How does a small protein hold on to a surface that mixes greasy side chains with charges and exposed backbone? Covering the nonpolar parts pays, but each polar group that loses its water needs a new partner. That is the problem posed by this site on the SUF system NifU family Fe-S cluster assembly protein from Rhodospirillales, and we approach it with a helical minibinder of 65 residues. Every structure and every effect on binding that follows is predicted by computation, and none has been measured.

Here is the target: MSETADLYQAIIMDRTKNPRHAGKPPHFNREGHGDNPMCGDRIHVYVADDGTQVHHESRGCAIMIASAELMADAVAGLTADAIAERRKAFEAMVTTGTTNPTLGDLNALSGVSEYRSRIRCATLPWSALTAALEGAK

And here is the starting binder: NPVGRNGMTREDFKEAFAWAANLARSVGFSKDEIREYVRRELRLHVDDPEFAEARREMRRKFLGD

Each step makes one or more replacements in the best design so far, which we call the baseline.

We begin with W19F, and the modelled interface improves. Trp19, on the binder's first helix, lies against the target's Ile12, Ile63, Val112 and Tyr115. Phenylalanine gives up Ile12 and keeps the others, so the gain does not come from reaching more residues. Perhaps a smaller ring without a polar NH sits more comfortably in this nonpolar patch. Phe19 joins the baseline.

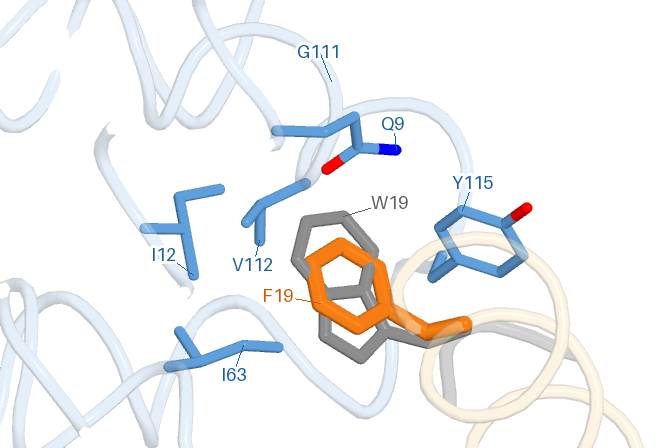
W19F, with the old side chain in gray, the new one in orange, and target residues including Ile12, Ile63, Val112 and Tyr115 in blue. These views use one predicted model apiece and draw its polar contacts as dashes; some don't hold up in repeat predictions, and the text doesn't count them.

Next comes A16F+S26A+R43Y, which is strongly disfavored by the calculation. In the baseline's first helix, Ala16 touches the target's Arg118 and Ser26 its Gln9. The binder's loop residue Arg43 forms a salt bridge with target Asp41 and hydrogen bonds to the backbone of Cys39 and Gly40. The variant cannot be placed reliably on the target. Crowding at position 16 and lost polar bonds are both plausible causes, but we cannot separate them.

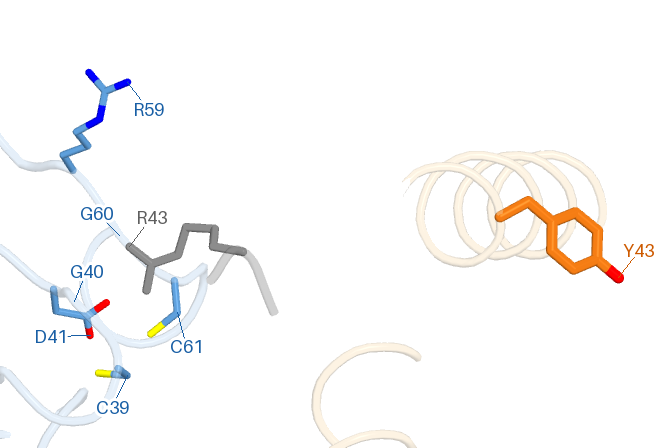
R43Y, overlaid on the baseline's pose, near target Cys39, Gly40 and Asp41.

With D12E+V27D+R43I we get a large predicted loss. On the first helix, Asp12 normally meets the target's Ser117, and Val27 its Met13. The variant, whose position on the target is uncertain, puts a charge where valine met methionine and removes the polar end of binder Arg43. Either could be costly, as could the longer acid at position 12.

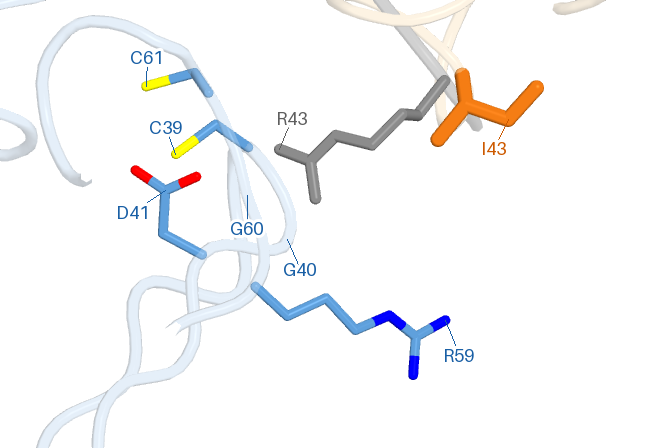
R43I beside target Cys39, Gly40, Asp41 and Gly60.

After E41W, the design is predicted to bind far more weakly. Glu41, on the binder's second helix, rests against target Cys61 and Ala62 and hydrogen bonds to the backbone of Ala62. Tryptophan yields no trustworthy arrangement of the complex. A carboxylate is a good partner for a backbone NH, whereas an indole cannot accept that bond in the same way and may be too large.

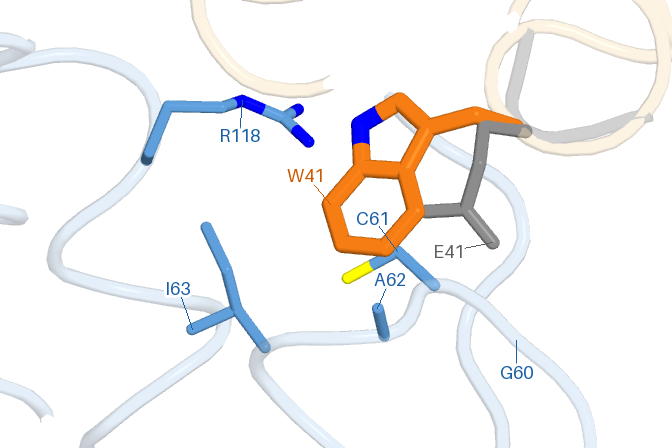
E41W, superimposed on the baseline's pose, with target Cys61, Ala62 and Ile63.

N22Q leaves the prediction essentially unchanged. Asn22, on the first helix, hydrogen bonds to the target's Tyr115, and glutamine does the same, while binder Ala18 picks up a contact with that tyrosine. Either length of amide seems to serve, and the baseline keeps Asn22.

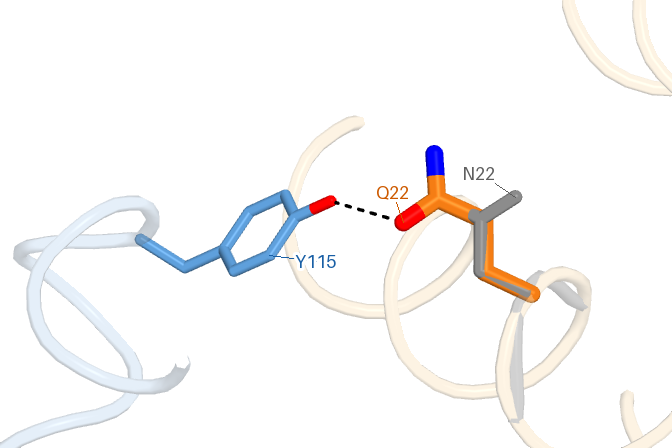
N22Q next to target Tyr115.

Now take D12L: the modelled interface deteriorates sharply. Binder Asp12 lies against target Ser117, and with leucine there is no dependable binding geometry. That modest contact hardly explains so large an effect. One possibility is that this polar edge of the site needs a small, well-hydrated neighbor.

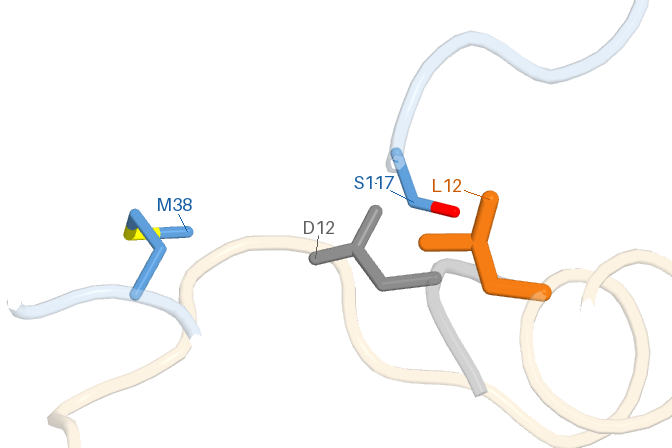
D12L with target Met38 and Ser117.

The replacement V27N brings a predicted gain. Like valine, asparagine at this first-helix position leans on the target's Met13, but it also hydrogen bonds to the backbone of target Gln9. The likely advantage is that a compact, neutral side chain adds a polar bond without surrendering the packing. We carry Asn27 forward.

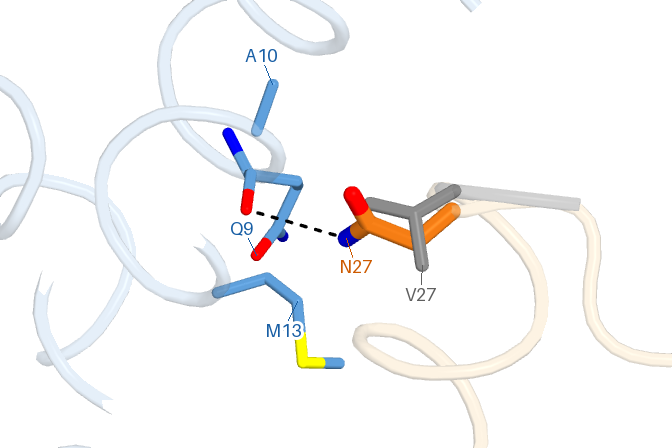
V27N alongside target Gln9, Ala10 and Met13.

Then we try Y37W+H45Y+R59E, and the design is predicted to bind more tightly. On the second helix, Trp37 keeps tyrosine's contact with target Met13 and extends to Ala62. In the following loop, Tyr45 preserves histidine's hydrogen bond to the backbone of target Met38 and now also lies against that residue. Binder position 59, on the third helix, has no lasting contact with the target before or after. Broader aromatic coverage is a reasonable explanation, though no replacement is tested alone. All three enter the baseline.

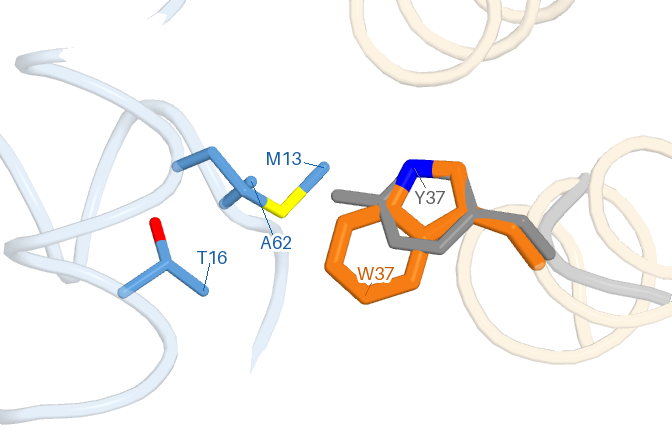
Y37W with target Met13, Thr16 and Ala62.

F19L is neither superior nor inferior by the score. Leucine still meets the target's Ile63 and Tyr115 and trades Val112 for Arg118. Binder Ala18, which by now touches Tyr115 in the baseline, loses that contact. Apparently this patch accepts a medium-sized hydrophobic group with or without a ring. Phe19 stays.

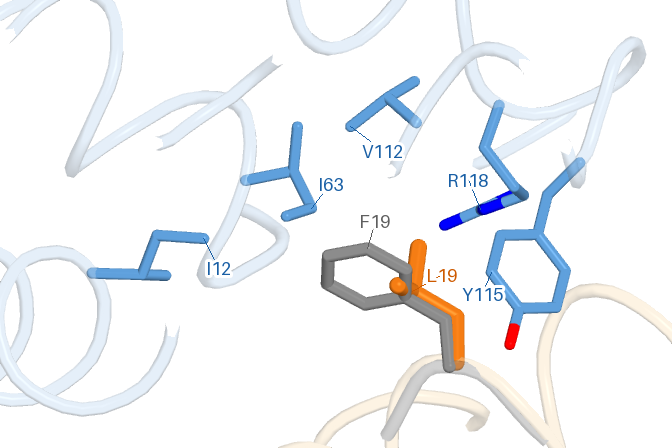
F19L among target Ile63, Val112, Tyr115 and Arg118.

For E15Y, the predicted loss is large. From the first helix, Glu15 lies along target Tyr115 and hydrogen bonds to the backbone of Arg116 and Ser117, as well as to the Ser117 side chain. The tyrosine variant has no well-defined placement. A carboxylate can gather several donors at once, which a lone hydroxyl on a bulky ring probably cannot match.

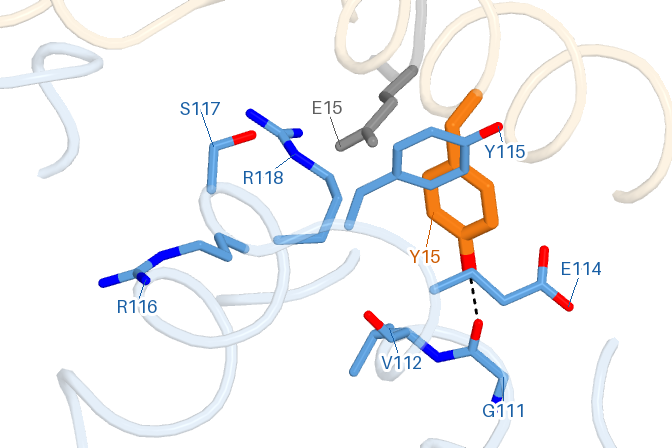
E15Y facing target Tyr115, Arg116 and Ser117.

R43F comes out about level with the baseline in the calculation. By this stage binder Arg43 no longer shows its salt bridge; it bonds to the backbone of target Gly40 and sits near the like charge of target Arg59. Phenylalanine instead rests on Gly40, and binder Leu44 settles against Cys39 and Gly40, while Ala18 leaves target Tyr115. New packing and relief of repulsion may offset what is lost. We retain Arg43.

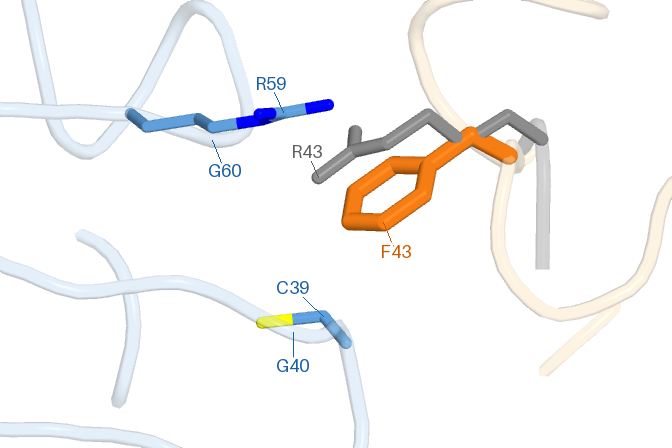
R43F near target Cys39, Gly40 and Arg59.

We return to E41W, now on the updated baseline, and it is far inferior by the score. Binder Glu41 still contacts target Cys61 and bonds to the backbone of Ala62, and the tryptophan variant again finds no convincing fit. Seeing this in two backgrounds suggests that the difficulty belongs to the position itself.

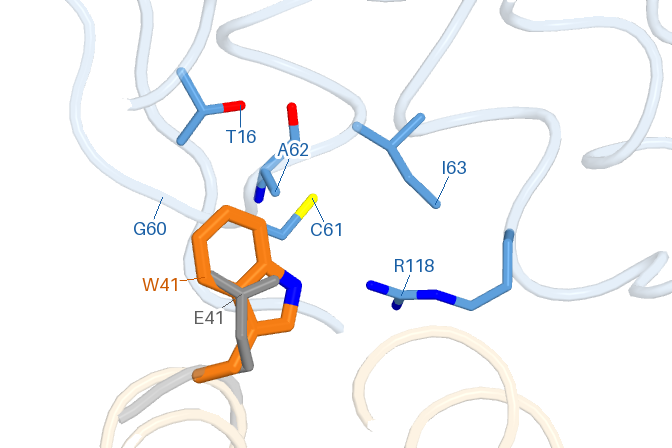
E41W, laid onto the baseline's pose, with target Thr16, Cys61 and Ala62.

On making F29R, we find the design heavily disfavored by the calculation. Phe29, in the loop after the first helix, joins binder Leu23, Asn27 and Trp37 around the target's Met13. With arginine, the complex is too uncertain to read contacts from. A positive charge may suit this cluster poorly, particularly with target Lys17 nearby.

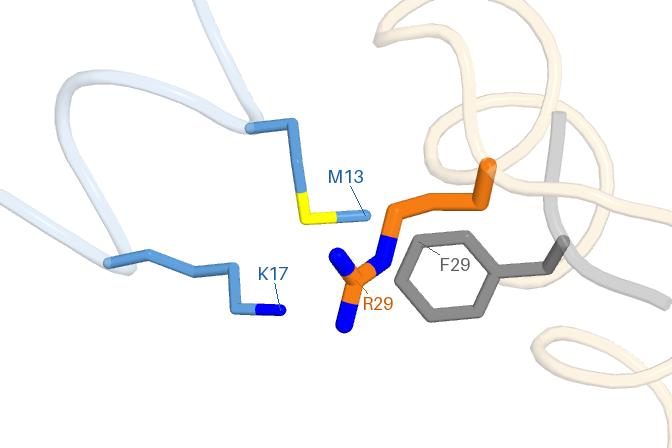
F29R, overlaid on the baseline's pose, beside target Met13 and Lys17.

The combination A18I+L23F+L44N makes the modelled interface deteriorate severely. On the baseline's first helix, Ala18 touches target Tyr115, and Leu23 nestles among Gln9, Ile12 and Met13. The binder's loop residue Leu44 only grazes the target from Pro37 to Gly40. No reliable complex emerges for the variant. Enlarging two packed side chains may push the helix away, but we cannot assign the loss to any one replacement.

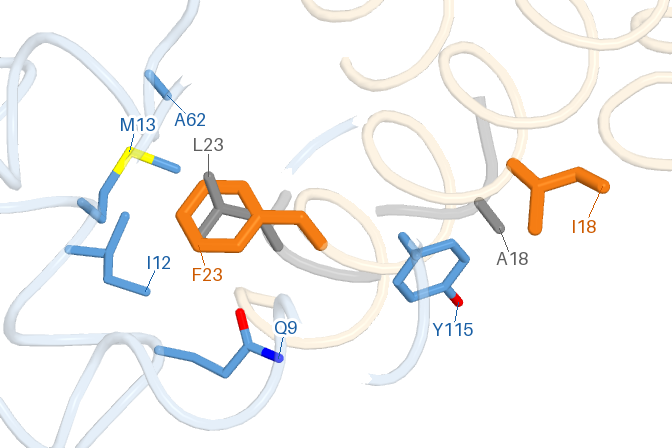
L23F and A18I with target Gln9, Ile12, Met13 and Tyr115.

F29L makes no appreciable difference to predicted binding. Leucine fails to maintain phenylalanine's contact with target Met13, so that contact appears dispensable. This sharpens our reading of F29R: the trouble there is more likely the arrival of arginine than the departure of the ring. The baseline keeps Phe29.

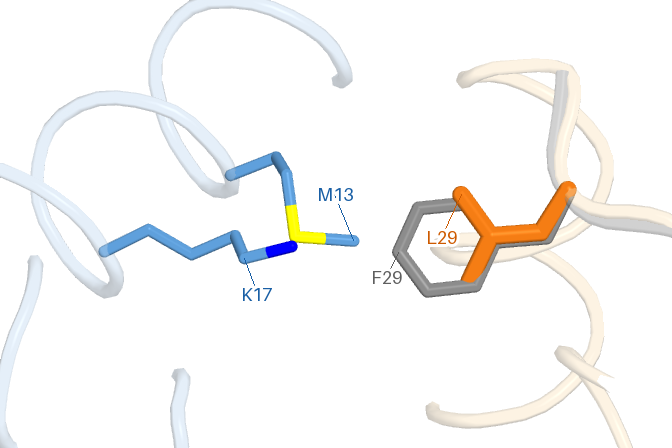
F29L beside target Met13 and Lys17.

With E15Q+A16L+F19W, the design is predicted to bind much more weakly. Gln15 still touches target Tyr115, but the hydrogen bonds to Arg116 and Ser117 are gone. Leu16 keeps target Arg118 and adds Tyr115, while Trp19 exchanges target Val112 for Gly111. Elsewhere, binder Leu44 gains a contact with Cys39, and Ala18 loses its contact with Tyr115. The vanished hydrogen bonds are a natural suspect, consistent with E15Y, but this step also enlarges position 16 and reverses an earlier gain.

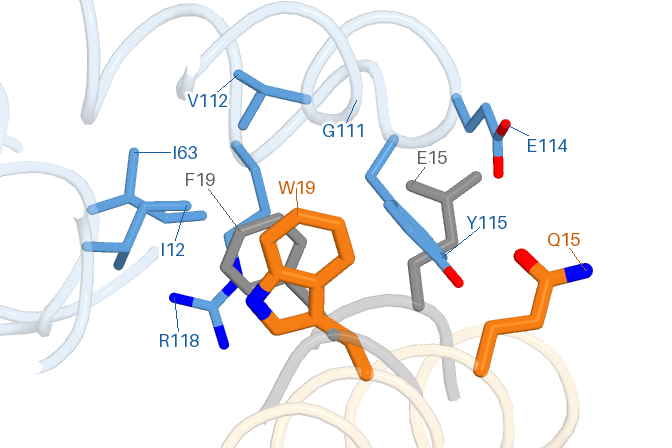
F19W and E15Q among target Ile63, Gly111, Val112 and Tyr115.

R43A+L44P+P49E roughly ties with the baseline by the score. All three lie in loop regions of the binder. Ala43 gives up the bond to target Gly40 but also removes the charge near target Arg59, Pro44 just brushes Cys39, and position 49 has no persistent contact either way. Binder Met8 and Tyr45 gain contacts with target Cys39, while Tyr45 lets go of Met38, hydrogen bond included, and Ala18 of Tyr115. This region seems able to rearrange at little cost, and the baseline stands.

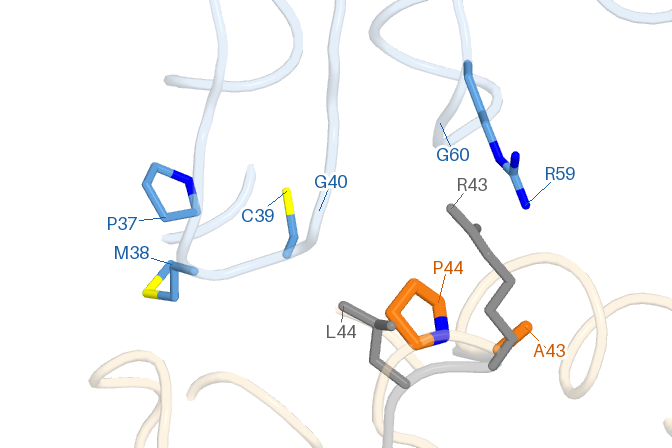
L44P and R43A near target Met38, Cys39, Gly40 and Arg59.

The best design overall therefore carries W19F+V27N+Y37W+H45Y+R59E. It is far superior to the starting binder by the score, and its interface is predicted with confidence.

Here is its sequence: NPVGRNGMTREDFKEAFAFAANLARSNGFSKDEIREWVRRELRLYVDDPEFAEARREMERKFLGD

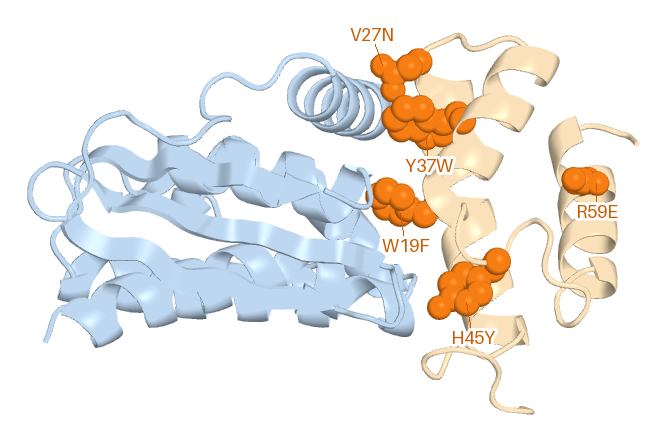
The whole final complex, with the target in pale blue, the binder in pale orange, and the side chains that differ from the start as orange spheres.

So what does this target want from a binder? The predictions favor a nonpolar center held between polar anchors. At binder position 19, facing target Ile63 and Tyr115, they prefer phenylalanine to tryptophan, with leucine doing about as well as phenylalanine. Around target Met13, the favored design has Leu23, an asparagine at 27 that also reaches the backbone of Gln9, and a broad aromatic at 37. Trp37 earns its support only in combination with Glu59 and with Tyr45, which covers target Met38.

For the anchors, the predictions favor keeping Glu15 against the target's Arg116 and Ser117, Glu41 against the backbone of Ala62, and Asp12 beside Ser117. They leave more freedom in the binder's loop around position 43, and accept either amide at 22 and either phenylalanine or leucine at 29. What they warn against is trading those acidic anchors for bulky or greasy side chains, putting arginine at 29 and, less certainly, enlarging the packed residues at 16, 18 and 23.